# A minibinder at the tryptophan loop of a uroporphyrin-III C-methyltransferase

A tryptophan, set in a loop between two arginines, was the most distinctive residue of the site studied on uroporphyrin-III C-methyltransferase from Parvarchaeum. Nearby, a short helix presented an asparagine, an arginine and a lysine, so the surface combined positive charge with patches of nonpolar side chain. A helical minibinder of 67 residues was mutated against this site, and each variant was compared with the best design so far. All structures and changes in binding described here were predicted by computation, and none was observed experimentally.

Target sequence: MIEIARVYNHKHDDFSILVDRVWPRGLKKQDVMADLWARDIAPSNQLRKWFSHDETKWKEFRTRYIKELSSKENLSRLKEIKELEKKHVKITLLFGAKNEKYNQAVVLKSVLDKMK

Starting binder sequence: DEEYDILYRIFTFLKRLAISYIENGEFEEGKEVLDILLDLSDEVGPKYTELVDMYHEVEDFYYENKN

Structure prediction before any mutation:
Amino acid sequence: MIEIARVYNHKHDDFSILVDRVWPRGLKKQDVMADLWARDIAPSNQLRKWFSHDETKWKEFRTRYIKELSSKENLSRLKEIKELEKKHVKITLLFGAKNEKYNQAVVLKSVLDKMK
Amino acid sequence: DEEYDILYRIFTFLKRLAISYIENGEFEEGKEVLDILLDLSDEVGPKYTELVDMYHEVEDFYYENKN
Repeated sequence: MIEIARVYNHKHDDFSILVDRVWPRGLKKQDVMADLWARDIAPSNQLRKWFSHDETKWKEFRTRYIKELSSKENLSRLKEIKELEKKHVKITLLFGAKNEKYNQAVVLKSVLDKMK
Repeated sequence: DEEYDILYRIFTFLKRLAISYIENGEFEEGKEVLDILLDLSDEVGPKYTELVDMYHEVEDFYYENKN
């Protein structure tokens, strides 16, 4: 089972993966209690700059991010996360964004849920 | 720490520059500086979180003021 949560609200009862590329606002390294920081799976800086938190771009952002996820490196990382899900039964993807509806973790969860 | 002191000066300068552009309504120029701060923050990672926090501060200021 893949769940998502803001890094600031997460309780640490399951295996957690931070999926931000840039370190979260206001947290020191020791304050983020994620089991893994998978920054390489996060949207590229170029994509983030283009999206610019603009909700009107959400559908295109989702399309472009899914395209980024189809690279050999990202597919390998996604497969690794699926194996961790099998091992831990439940995984939480952590994100820092204020918008809980339109962020990369939502896209990642949808992709991972469709993988076997 | 010489690396931290150098980076602190760079981040502080870019923050002041971006805020100046934004306060003057020069949002394209402010965004360009904000994007430079984003790239630098990616390179710094969790090593100097105070510097990354400067990027986040400017980002908030930009989006609060661009409209």

In the starting model, the binder's helix 2 lay along the target's Asn45, Arg48 and Lys49. The following loop and the beginning of helix 3 covered the target's Trp23, and the rest of helix 3 ran past its Arg25, Ser52 and His53. Mutations always refer to the binder.

## Hydrogen bonds to the target backbone

The first trial introduced Asp53Phe, and predicted binding held steady. In helix 3, the aspartate had hydrogen-bonded to the backbone of the target's Gly26, whereas the phenylalanine rested against Gly26 and Leu27. The binder gained contacts with the target's Lys29 and Arg39 but lost some with Val22, Trp23 and Lys49. These exchanges apparently cancelled, and the starting design was kept.

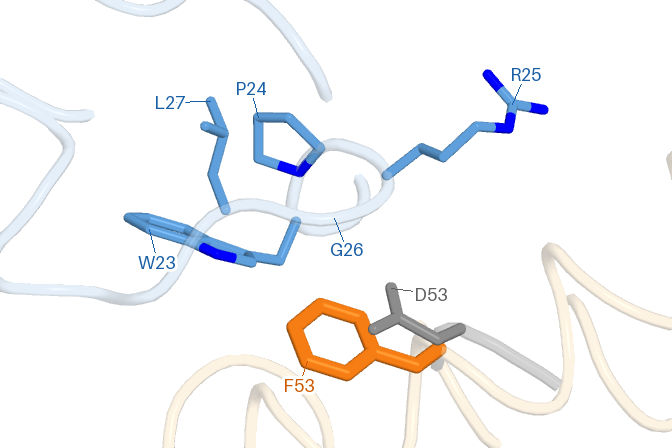
Asp53Phe beside the target's Trp23, Gly26 and Leu27, with the old side chain in gray, the new one in orange and target residues in blue. The close-ups each come from a single predicted structure, whose polar contacts are dashed; the discussion ignores those that don't recur across predictions.

Lys31Phe + Tyr63Phe was a neutral change in the model. In helix 2, position 31 exchanged a hydrogen bond to the backbone of the target's Lys49 for nonpolar contact with that residue. In helix 3, position 63 still touched the target's Ser52, but lost its hydrogen bonds there and its contact with His53. The salt bridge from the binder's Asp39 to the target's Lys49 also disappeared. New aromatic contact may have offset these losses, and neither mutation was carried forward.

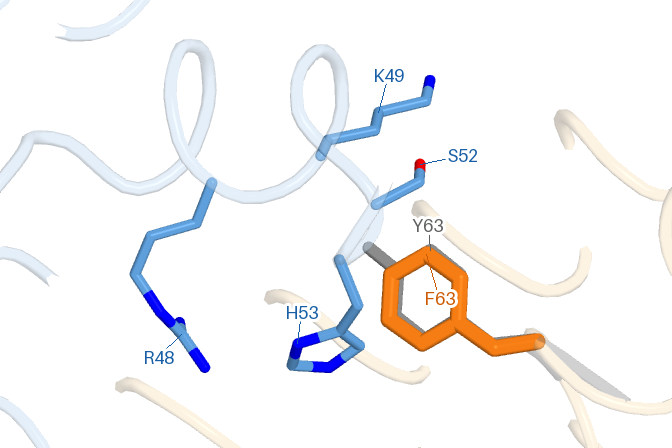
Tyr63Phe near the target's Ser52 and His53, with the old binder laid onto the new pose.

## The middle of helix 2

Following Leu38Pro + Asp53Glu, the binder was predicted to bind more weakly. The leucine had nestled against the target's Asn45, Arg48 and Lys49, and the aspartate had bonded to its Gly26 backbone. The variant could not be placed reliably, so its contacts were unknown. Proline disrupts helical hydrogen bonding and was the likelier cause, although the trial did not separate the mutations.

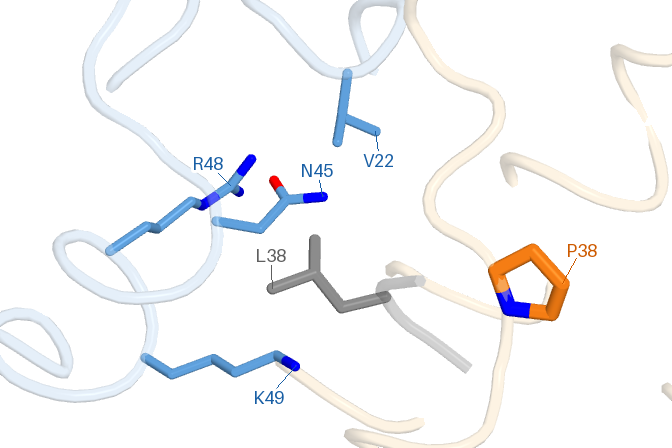
Leu38Pro near the target's Asn45, Arg48 and Lys49, with the variant laid onto the earlier design's pose.

Leu38Asn alone was a loss for predicted binding, and again the pose was uncertain. Arginine and lysine carry their charges on long hydrocarbon stems, which a leucine can cover but a short, polar asparagine cannot cover well. The result suggested that position 38 needed a nonpolar side chain compatible with a helix.

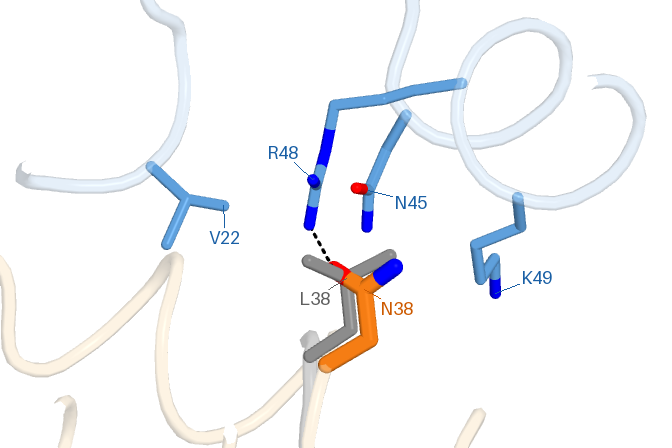
Leu38Asn beside the target's Val22, Asn45, Arg48 and Lys49.

With Ser41Ile + Glu59Asp, modelled binding stayed about level. The serine in helix 2 had only grazed the target's Val22, and the isoleucine made firmer contact, though the binder's Asp42 lost touch with the target's Arg21. In helix 3, the shorter acid at position 59 kept its hydrogen bond to the target's His53 but gave up salt bridges to Arg25 and Arg48. With no net benefit, the starting design remained the reference.

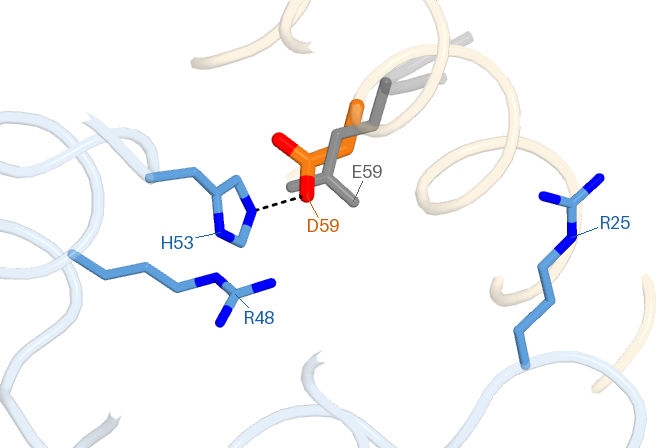
Glu59Asp among the target's Arg25, Arg48 and His53.

## Around Trp23 and the neighbouring helix

Pro46Ala was a predicted improvement. In the loop between helices 2 and 3, the proline had touched the target's Trp23 and Trp37. Alanine preserved both contacts and added one with the target's Lys29. Removing the rigid ring may have let the loop settle more comfortably against the tryptophans. This variant became the best design so far.

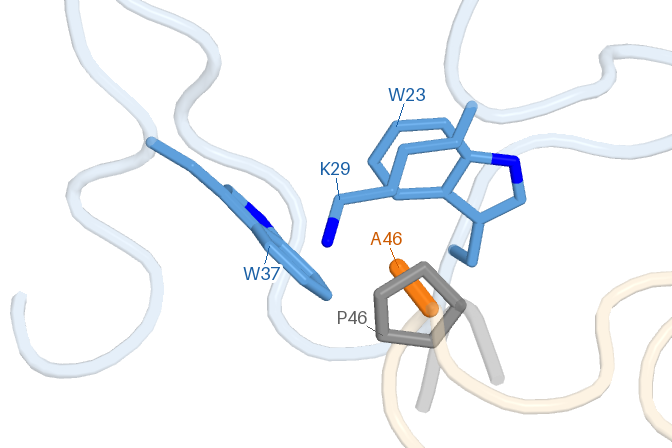
Pro46Ala with the target's Trp23, Lys29 and Trp37.

Following Asp35Ser + Leu38Ala + Asp42Ser, the binder was expected to bind far more weakly. Ser35 still touched the target's Lys49, but Ala38 reached only Asn45, no longer covering Arg48 or Lys49. Ser42 retained hydrogen bonds to the target's Arg39 and Asn45 while losing the salt bridge to Arg39 and the contact with Arg21. The binder's Asp39 also lost its salt bridge. Helix 2 had shed both bulk and negative charge opposite a basic surface, which plausibly explained the large drop, though no single mutation could be blamed.

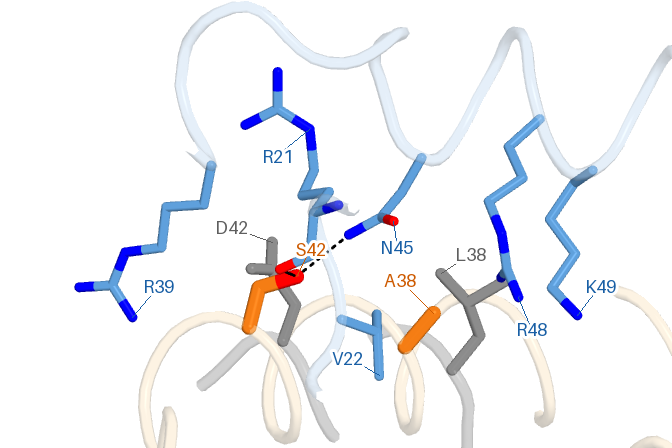
Asp42Ser and Leu38Ala facing the target's Arg21, Arg39, Asn45, Arg48 and Lys49.

Val52Asn was a loss for computed binding. The valine in helix 3 had lain against the target's Trp23. Asparagine kept that contact and added a hydrogen bond to the tryptophan's backbone, while the binder's Ala46 lost contact with the target's Lys29. The new bond probably did not repay the cost of withdrawing an amide from water and placing it where a nonpolar group had been.

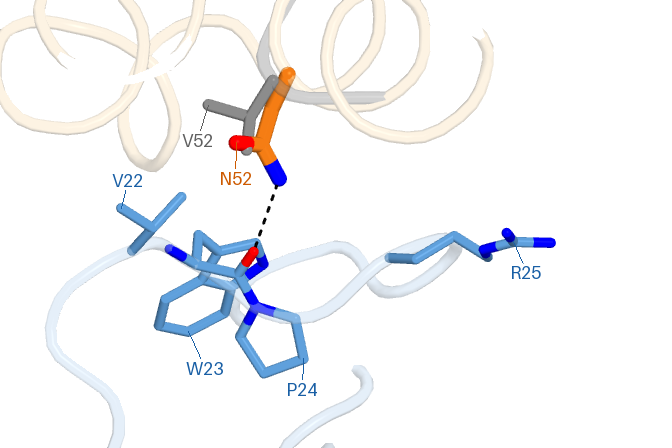
Val52Asn beside the target's Val22, Trp23, Pro24 and Arg25.

## Helix 3 and the arginine-rich surface

When Tyr55His + Asp60Tyr was tried, predicted binding fell. In the best design so far, Tyr55 had touched the target's Val22 and hydrogen-bonded to its Arg48, while Asp60 had formed a salt bridge with its Arg25. Neither replacement held a consistent contact, and the binder adopted a different pose. One or both original residues may therefore have helped to position helix 3.

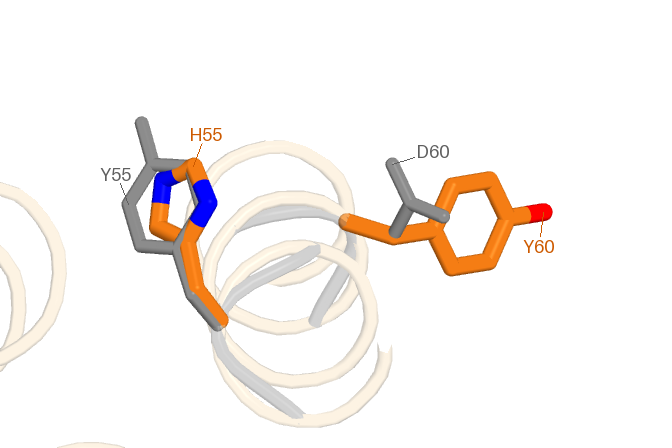
Tyr55His and Asp60Tyr, with the old binder laid onto the new pose and no target residue close enough to be drawn.

Asp42Glu + Asp60Leu + Tyr63Glu was a large setback in the model. The original residues had engaged well-separated parts of the target: Asp42 at Arg21, Arg39 and Asn45, Asp60 at Arg25, and Tyr63 at Ser52 and His53. No dependable pose emerged for the variant. Disturbing these points together may have left the binder poorly anchored, but their individual contributions were unresolved.

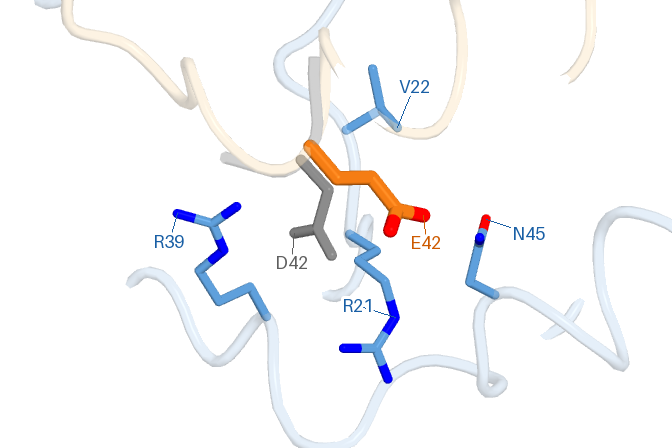
Asp42Glu near the target's Arg21, Val22, Arg39 and Asn45.

Following Ser41Ile, now made alone in the design carrying Ala46, the binder was predicted to bind more weakly. As before, isoleucine pressed against the target's Val22, which serine had hardly reached, and the binder's Asp42 lost contact with the target's Arg21. The added bulk may have displaced its neighbour. The earlier neutral result had involved a second mutation and a different loop, and neither trial showed a benefit from filling this space.

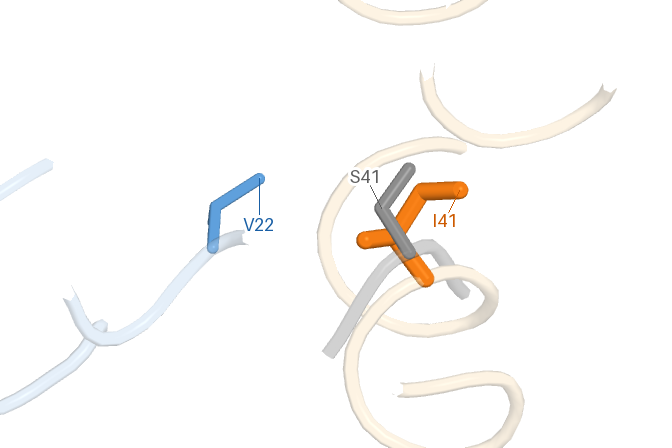
Ser41Ile next to the target's Val22.

Thr49Gln was a loss for modelled binding. Like the threonine near the start of helix 3, the glutamine touched the target's Trp23, and it also reached the target's Lys28. The contacts did not explain the decline, although a long, flexible, polar side chain might suit the tryptophan less well than a compact one.

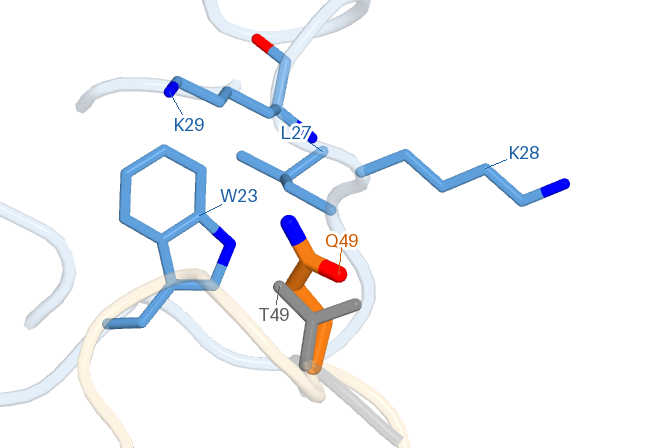
Thr49Gln with the target's Trp23, Leu27, Lys28 and Lys29.

## The surroundings of Lys49

With Thr12Ser + Asp35Phe, predicted binding rose. Position 12, in helix 1, made no lasting contact with the target before or after. At position 35, both residues lay against the target's Lys49, but the aspartate had formed no salt bridge, and an aromatic ring could offer the lysine a broader surface. That was the more plausible source of the gain, although it was not tested alone. The binder's Lys31 and Tyr63 each lost a hydrogen bond, yet the variant became the best design so far, with both mutations carried forward.

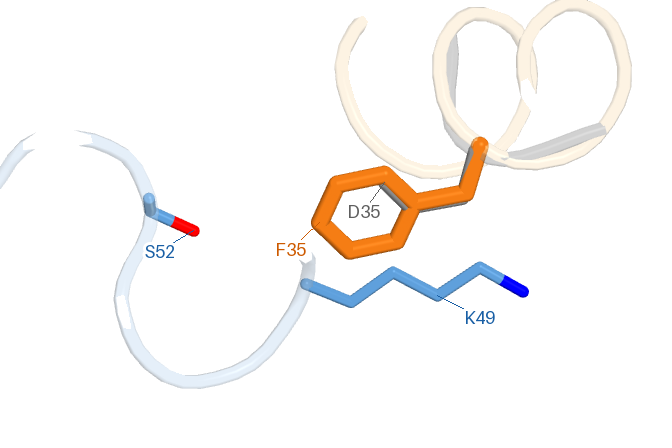
Asp35Phe beside the target's Lys49 and Ser52.

Asp39Thr + Glu59Tyr was a large predicted setback. Threonine in helix 2 abandoned the salt bridge to the target's Lys49, and the binder's Leu38 also lost touch with that lysine. Tyrosine in helix 3 kept the hydrogen bond to the target's His53 and leaned against it. The binder's Lys31 and Glu32 made new contacts with Lys49, but these apparently could not compensate for removing two acids opposite a basic surface.

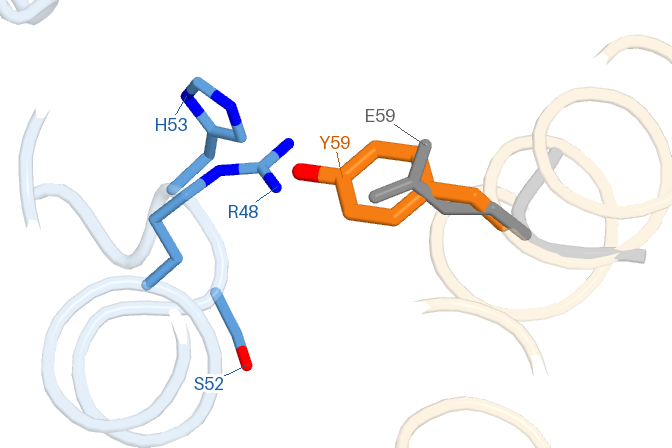
Glu59Tyr near the target's Arg48, Ser52 and His53.

Following Asp39Ser + Asp60Glu, the binder was again expected to bind more weakly. Glu60 preserved the salt bridge to the target's Arg25 and added one to its Lys98. Ser39, however, lost the bridge to the target's Lys49, and once more the binder's Glu32 took it up while Leu38 lost contact. The recurrence suggested that Asp39 helped hold the lysine against helix 2, though both of its replacements had been accompanied by another mutation.

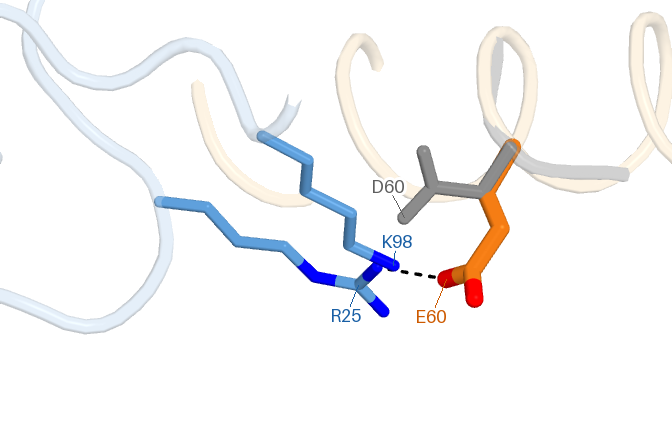
Asp60Glu with the target's Arg25 and Lys98.

Ile22Val + Glu28Lys + Leu38Met was a gain for predicted binding. Binder positions 22 and 28, in helices 1 and 2, had no persistent target contacts in either design. Leu38 had touched only the target's Lys49 in the best design so far, whereas methionine spanned Asn45, Arg48 and Lys49. The binder's Asp39 gained a hydrogen bond to the target's Asn45, and its Lys31 gained one to the target's Ser52. A longer, flexible nonpolar side chain may have fitted these stems better, although the other mutations could have contributed indirectly. All three were kept.

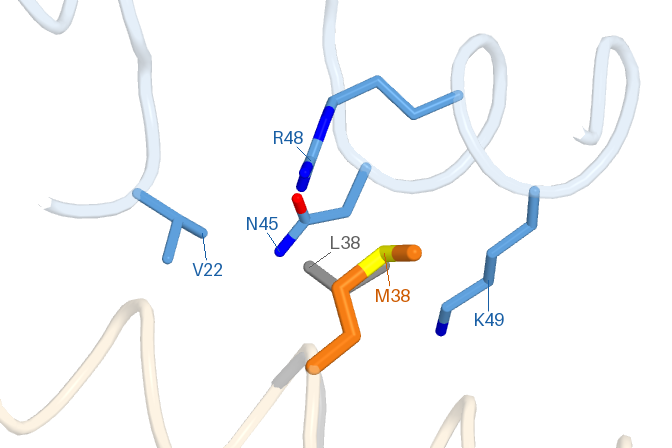
Leu38Met beside the target's Val22, Asn45, Arg48 and Lys49.

## The interface as a whole

This variant was the best overall, carrying Thr12Ser + Ile22Val + Glu28Lys + Asp35Phe + Leu38Met + Pro46Ala. It was predicted to bind far better than the starting design, and its interface was modelled with confidence.

Final binder sequence: DEEYDILYRIFSFLKRLAISYVENGEFKEGKEVLFILMDLSDEVGAKYTELVDMYHEVEDFYYENKN

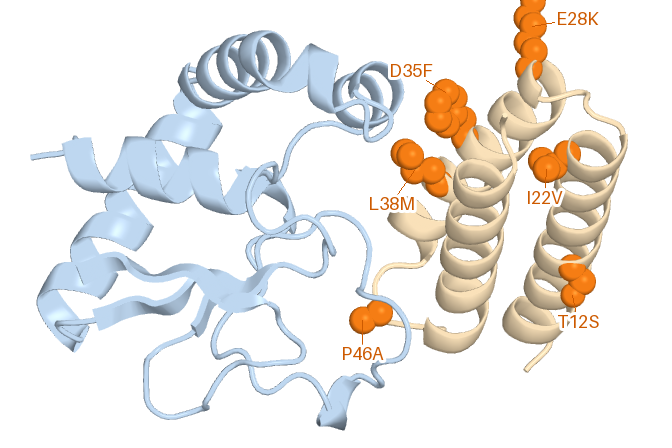
The whole final complex, with the target in pale blue, the binder in pale orange and side chains that differ from the start as orange spheres.

The predictions favored compact side chains around the target's Trp23, supplied by the binder's Ala46, Thr49 and Val52. Over the target's Asn45, Arg48 and Lys49, they favored a sizeable nonpolar residue at binder position 38, leucine or methionine, probably helped by phenylalanine at 35. The best designs kept aspartates at 39, 42 and 60, paired respectively with the target's Lys49, Arg39 and Arg25, along with Tyr55 against the target's Val22, although this evidence came from combined mutations. Binder positions 31, 53 and 63 appeared able to accept phenylalanine, and position 59 a shorter acid.

The predictions argued against proline or small or polar residues at binder position 38, extra bulk at 41, amides at 49 and 52, and removal of the acids facing the basic residues. An added contact was often not enough: the favored binder matched nonpolar surface to the tryptophans and side-chain stems while keeping its salt bridges in place.